Binding a strand edge on an SRPBCC family protein

An exposed β-strand offers backbone hydrogen bonds to almost any strand that lines up beside it, so a binder needs its side chains to make the match specific. Here that problem is posed by an SRPBCC family protein from Myxococcota, possibly a single domain of it, and the binder is an 84-residue minibinder.

Target: MPALALATSELVRAANADFPAATTEVAATLPVRAHVAYEIFADTGETPRWLSVIQAAHVLERGVDGRPSRVSFRAAFERATIGYVLHYQYRPEELTVMWESSRAGSIRIDGEARFQPLSHRACLMTYRLTLELPVSGDWVERHYDGHAASAVVGDFREHLRRCL

Starting binder: QDPIFIRHTFRYKGYTVTLNLKLTDGSTNLEEVKAKYEAEIKQAVKETVDEDEEVKKPIIDPLFAFLESFIEPEKEQKKKKKKK

Here is the predicted structure of the unmutated complex.
């Protein structure tokens, strides 16, 4: 049997992986050094100051390092306000912030932001957002906001530009 | 004019479809961008998914929704340039 090279598909898995999932990975250069970008992003309770879709954030819990470990968010989505809670983990040695939603919702969210040095004035931000979605064409069309990850990175970069 | 690079991967029923996008301030004709990526999506699904229409639609629709989200949000103000 010939080995098949696929144009846009890398691997085919068994059918038991039936949950639809979308992963968006965004990369952008930020006009500050990596440590500064990390510190600002890691202050996750302050997200409403720079991310326009987030109307409010409340730190529910902090870890022993003093960083927010659970944050509730209220976001504008279409004509509705959506509330959700994210659980955060921080790896300051890797300048990385990670999050996941609670297991109670029907939609699963997880993600990661990483800041890699480019110079003392710039860094590369990589931002991953993974969503597990219900399999309904109507639901997808009504609720999926595919640009959310790029909007986060764009708003964050603009925020940093204003701080210069 | 620093670009934003985006890789979007959708997985369903053992299929994986990946779109690679580059956003710049110089992207000007949204209809040409949409037409280009519609063709890429249709081709990728045709090459990857050997199923009937009922199986293809739940794969195709989320990819179009993703692409369309970039066109519509550029008409919205998603950031404010308030006073400094």
């Amino acid at each position: 049997m010939p080995a098949l090279a696929l144009a846009t598909s890398e691997l085919v898995r068994a059918a038991n992986a039936d949950f639809p999932a979308a992963t968006t990975e965004v990369a952008a250069t930020l006009p500050v050094r990596a440590h500064v970008a990390y510190e600002i992003f890691a202050d996750t309770g302050e997200t409403p100051r720079w991310l326009s879709v987030i109307q409010a954030a409340h730190v529910l819990e902090r870890g022993v390092d003093g960083r927010p470990s659970r944050v509730s968010f209220r976001a504008a989505f279409e004509r509705a306000t959506i509330g959700y809670v994210l659980h955060y983990q921080y790896r300051p040695e890797e300048l990385t912030v990670m999050w996941e939603s609670s297991r109670a919702g029907s939609i699963r969210i997880d993600g990661e932001a990483r800041f890699q040095p480019l110079s003392h004035r710039a860094c590369l931000m990589t931002y991953r957002l993974t969503l597990e979605l219900p399999v309904s064409g109507d639901w997808v069309e009504r609720h999926y906001d595919g640009h959310a990850a790029s909007a986060v990175v764009g708003d964050f970069r603009e925020h940093l530009r204003r701080c210069l | 004019q620093d670009p934003i690079f985006i890789r979007h991967t959708f997985r369903y029923k053992g299929y994986t479809v990946t779109l690679n996008l580059k956003l710049t301030d110089g992207s000007t004709n949204l209809e040409e961008v949409k037409a280009k990526y519609e063709a890429e999506i249709k081709q990728a699904v045709k090459e990857t998914v050997d199923e009937d229409e009922e199986v293809k639609k739940p794969i195709i629709d989320p990819l179009f929704a993703f692409l369309e989200s970039f066109i519509e949000p550029e008409k919205e103000q998603k950031k404010k340039k308030k006073k400094k």

The binder's first strand pairs with the target's A21 to A27, while its second helix lies against the target's loop at G146 and H147. All structures, and all verdicts on whether binding rises, falls or holds, come from computation and not experiment. Each round makes one substitution in the template, the best design so far.

What does K78W do in the binder's second helix, where the lysine has no lasting contact with the target? The predicted stability of the complex is unchanged, so the template stays. Tryptophan finds no partner either, and a large hydrophobic ring presumably adds little with nothing to cover.

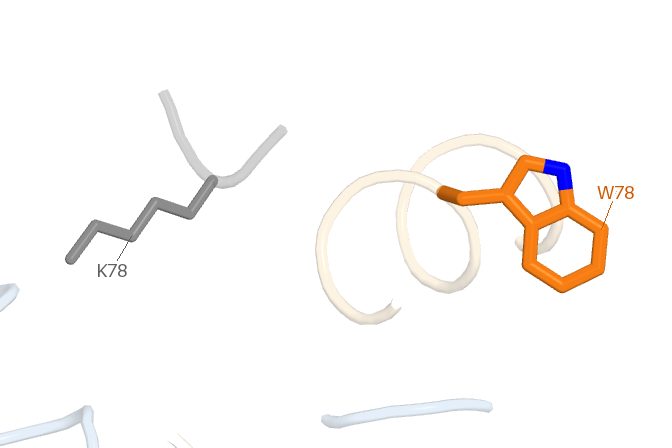
K78W, with no target residue near enough to draw; close-ups show the old side chain gray, the new one orange and target residues blue. In every panel, a dashed line is a polar contact in that particular model; the text counts only contacts that most of the models share.

How does I4Y fare in the first strand, where isoleucine rests against the target's R157? It is predicted to destabilize the complex and is dropped. No reliable binding arrangement emerges, so the idea that the ring is too bulky remains a guess.

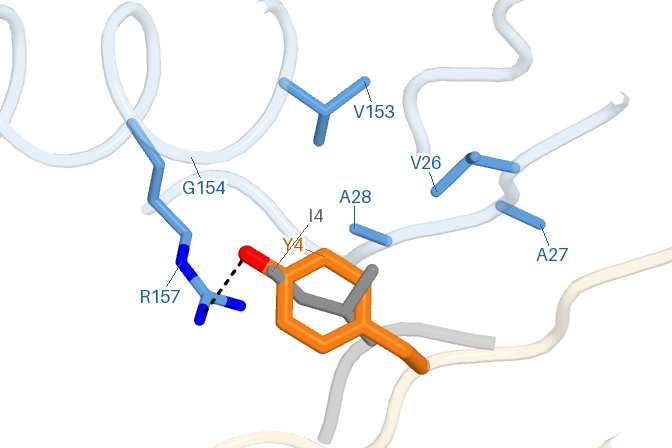
I4Y amid the target's V26, A28, V153 and R157.

The binder's D2, in a loop, hydrogen-bonds through its backbone to the target's R157. What follows from D2E? Predicted stability holds level, and aspartate stays. The binder shifts and picks up contacts elsewhere, but glutamate makes the same bond, which probably depends little on side-chain length.

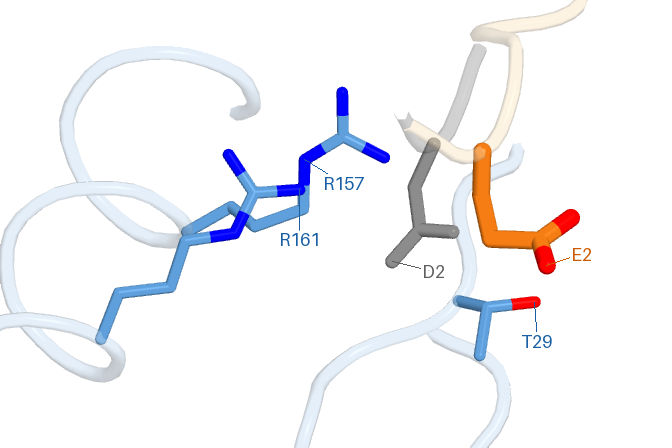
D2E near the target's T29, R157 and R161.

What happens with Y12L, where the first-strand tyrosine lies against the target's P20 and V135? The substitution is predicted to destabilize the complex and is set aside. Leucine keeps no regular contact, the binder moves, and its F10 leaves the target's A21. Tyrosine's flat ring may cover proline in a way leucine cannot.

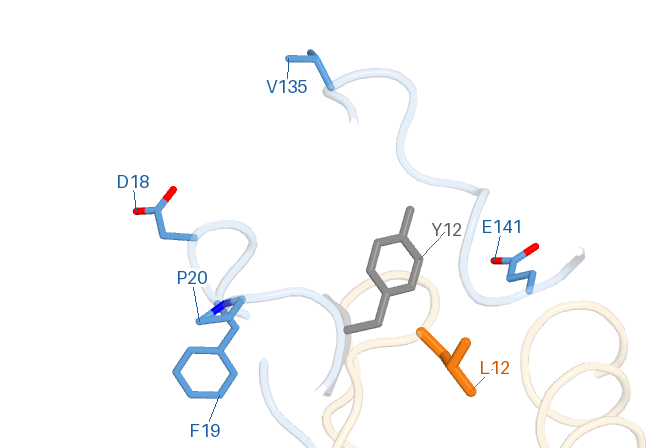
Y12L with the target's F19, P20 and V135.

The binder's P73, in the second helix, only grazes the target's H147. What comes of P73Y? It is predicted to stabilize the complex and enters the template. Tyrosine lies against the target's H147 and A151, the binder shifts, and its S69 gains a hydrogen bond to H147. The added packing probably helps, as may removing a proline, which cannot donate a helical backbone hydrogen bond.

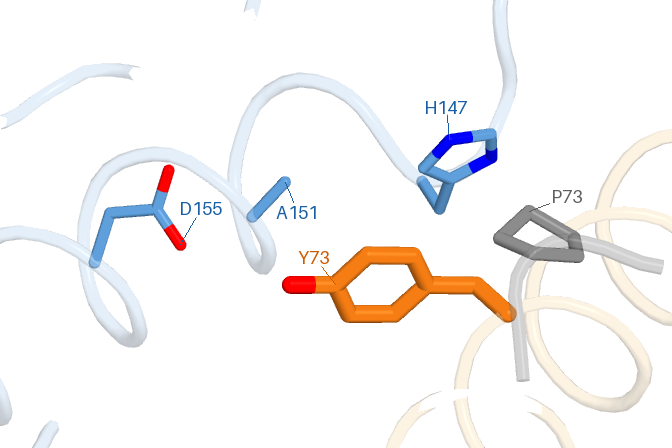
P73Y beside the target's H147, A151 and D155.

What about Y15I in the second strand, where tyrosine makes no sustained contact with the target? The complex is predicted to be about as stable as before, and tyrosine is retained. Isoleucine also stays off the target, which suggests that this position contributes little directly.

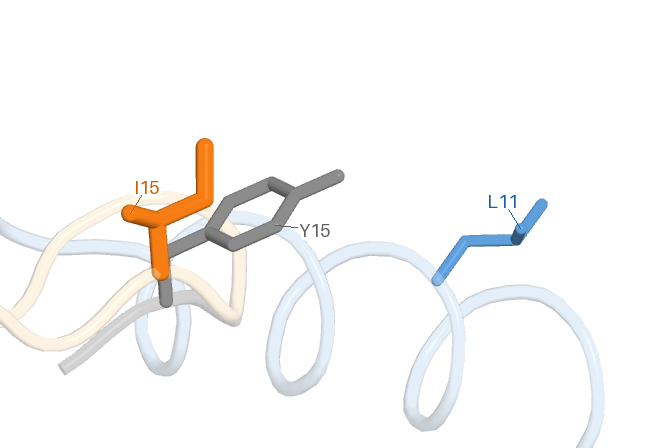
Y15I near the target's L11.

How does I4L compare, again replacing the isoleucine that meets the target's R157? Leucine is predicted to stabilize the complex, so the template now carries I4L + P73Y. The contact with R157 persists and does not itself explain the gain. Leucine branches farther from the backbone and may fit a space that suits isoleucine less well and tyrosine poorly.

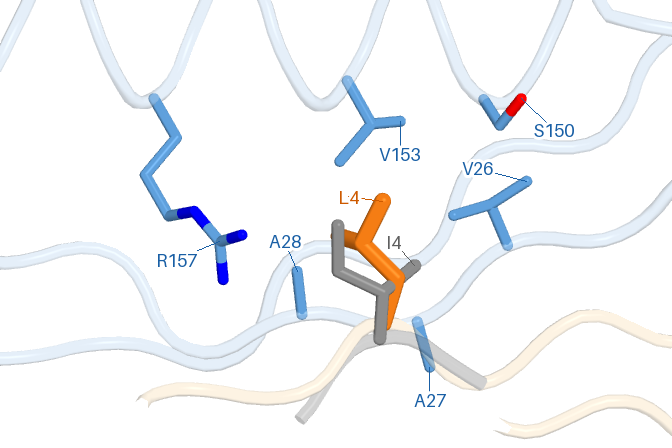
I4L among the target's V26, S150, V153 and R157.

The binder's H8, in the first strand, hydrogen-bonds to the target's T24 and leans on its Y144. What is the effect of H8F? A large destabilization is predicted, and histidine stays. Phenylalanine touches T24 but loses both the hydrogen bond and the Y144 contact. Despite new contacts at the binder's N-terminus, a nonpolar ring seems a poor partner for threonine's hydroxyl.

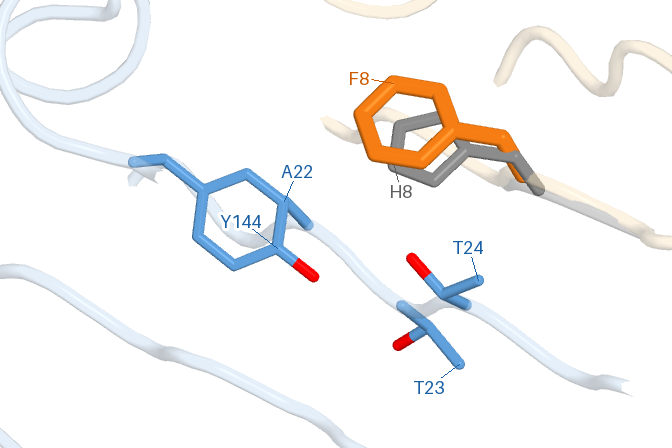
H8F with the target's T24 and Y144.

What does K57E do, given that this second-helix lysine has no persistent target contact? It is predicted to destabilize the complex severely and is discarded. The variant has no dependable bound arrangement, and contacts offer no explanation. Reversing the charge might disturb the binder's own fold or its overall electrostatics.

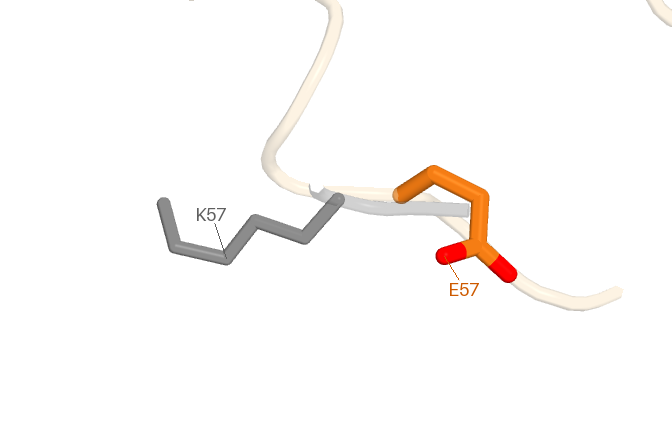
K57E laid onto the earlier design's pose, with no target residue close enough to draw.

The binder's R11 pairs backbone to backbone with the target's A21. Where does R11Q lead? Predicted stability falls sharply, so arginine remains. The backbone bond survives, but the binder shifts and its R7 loses packing and a salt bridge with the target's E25. Arginine may help position the strand indirectly. Like K57E, this substitution removes positive charge, though a shared cause is unproven.

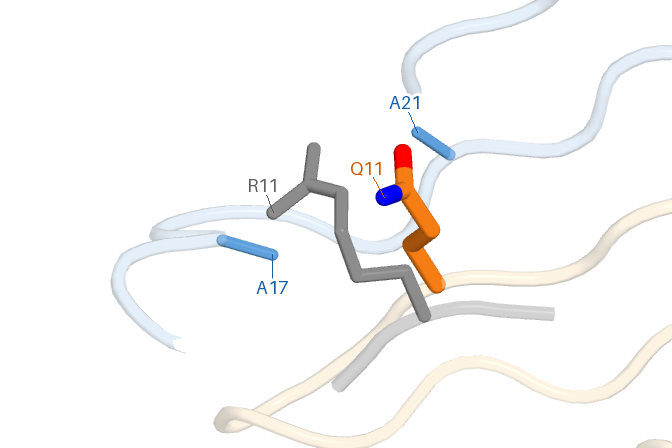
R11Q near the target's A17 and A21.

What of F70L in the second helix, where phenylalanine just brushes the target's H147 and S150? This substitution is predicted to stabilize the complex and joins I4L + P73Y in the template. Leucine settles against H147, probably because a smaller, more flexible side chain can approach the loop more snugly.

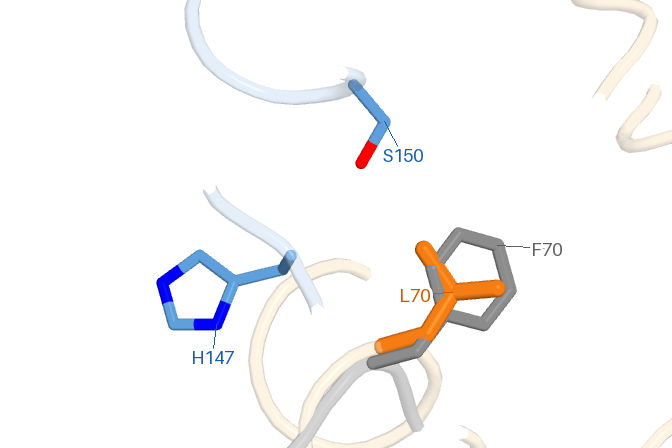
F70L beside the target's H147 and S150.

The binder's I6, in the first strand, sits against the target's V26. How does I6V fare? The complex is predicted to be destabilized, and isoleucine is kept. Valine still reaches V26, but with one carbon fewer it likely fills the space less completely.

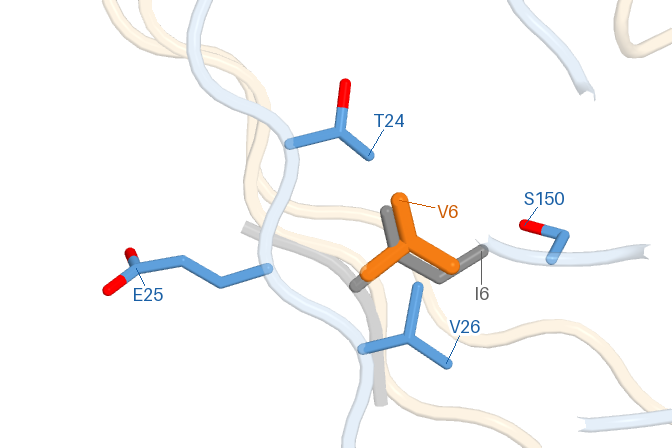
I6V with the target's T24, V26 and S150.

What changes with F5Y, where phenylalanine shares a backbone hydrogen bond with the target's A27? Predicted stability is essentially unaffected, and the template stands. Tyrosine preserves the bond, and its hydroxyl finds no target partner, consistent with a position that works mainly through its backbone.

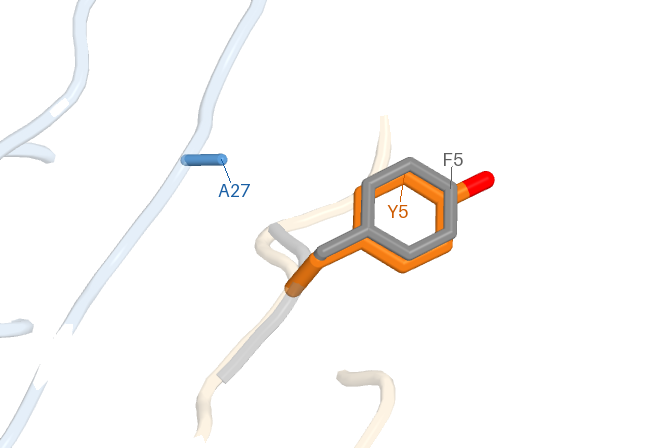
F5Y next to the target's A27.

The binder's F66, in the second helix, covers the target's G146. What results from F66M? It is predicted to destabilize the complex greatly and is not adopted. Methionine still touches G146, but the binder's S69 loses its packing there and its hydrogen bonds to the backbone of G146 and H147. A rigid ring lying over glycine may hold the helix where serine can make those bonds.

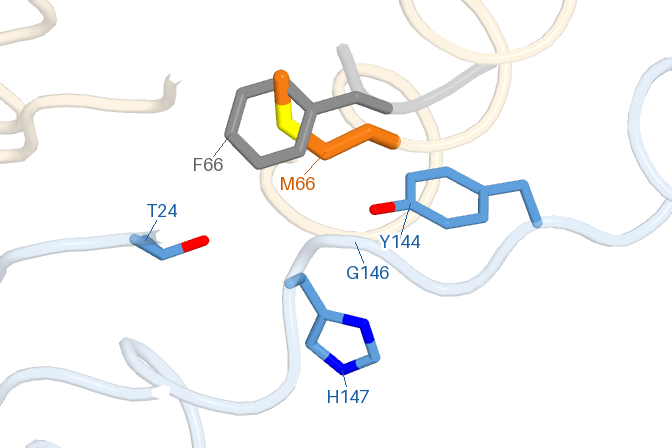
F66M with the target's Y144, G146 and H147.

What does I6H do in place of the isoleucine against the target's V26? Strong destabilization is predicted, and the template is left alone. Histidine touches the target's V26 and S150 and even hydrogen-bonds to S150, but that apparently cannot repay burying a polar ring. Together with I6V, this suggests that both size and hydrophobicity matter here.

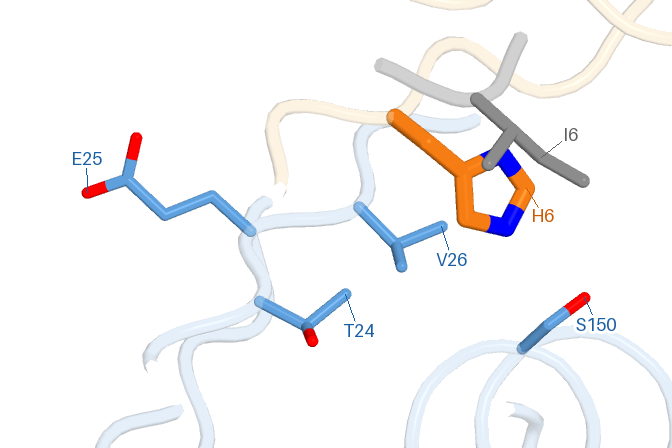
I6H among the target's T24, V26 and S150.

How does Y12Q turn out, with the template's tyrosine resting on the target's P20? Glutamine is predicted to destabilize the complex markedly and is not kept. It still touches P20, but the binder shifts and forms contacts elsewhere. Since leucine also lost ground, the aromatic ring seems to matter more than hydrophobicity or polarity alone.

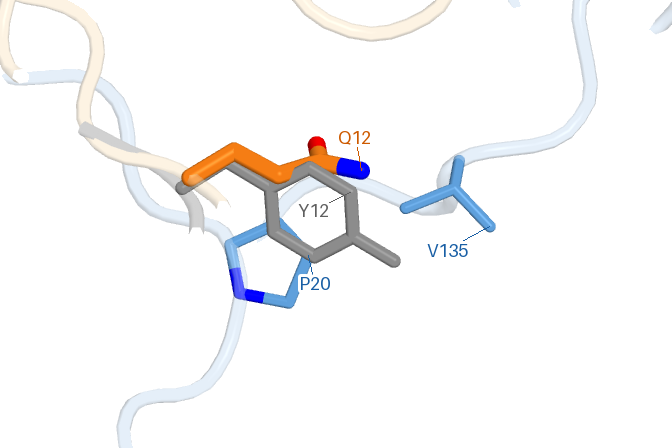
Y12Q near the target's P20 and V135.

The best design overall is I4L + F70L + P73Y, predicted with a confident interface to form a far more stable complex than the starting binder. In its model, the binder's L4 lies against the target's V26, and Y73 also hydrogen-bonds to the target's D155.

Final binder: QDPLFIRHTFRYKGYTVTLNLKLTDGSTNLEEVKAKYEAEIKQAVKETVDEDEEVKKPIIDPLFAFLESLIEYEKEQKKKKKKK

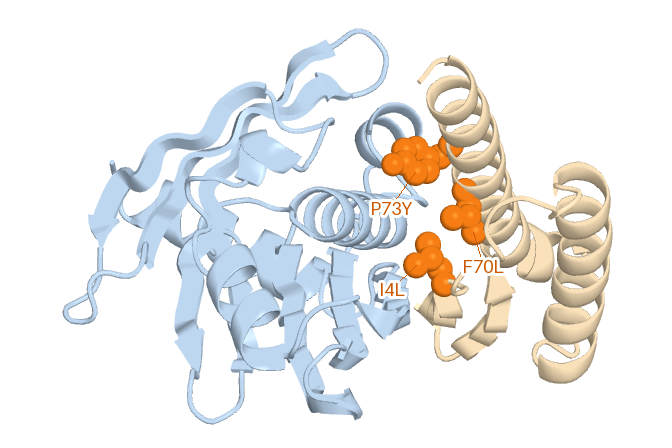
The whole final complex, with the target pale blue, the binder pale orange and side chains that differ from the start as orange spheres.

The predictions favor a binder strand paired with the target's A21 to A27 through the backbone of positions 5, 7, 9 and 11. Along it they favor leucine at 4 and isoleucine at 6 against the target's V26, a hydrogen-bonding histidine at 8 for its T24, and tyrosine at 12 over its P20. On the binder's helix they favor phenylalanine at 66 over the target's G146, with S69 bonding to that loop, leucine at 70 against its H147, and tyrosine at 73 reaching its A151 and D155.

They disfavor tyrosine at binder position 4, a smaller or polar side chain at 6, a nonpolar ring at 8, and loss of the ring at 12 or 66. They also favor keeping R11 and K57, although neither side chain has a steady target partner. The substitutions tried at 2, 5, 15 and 78 make little predicted difference.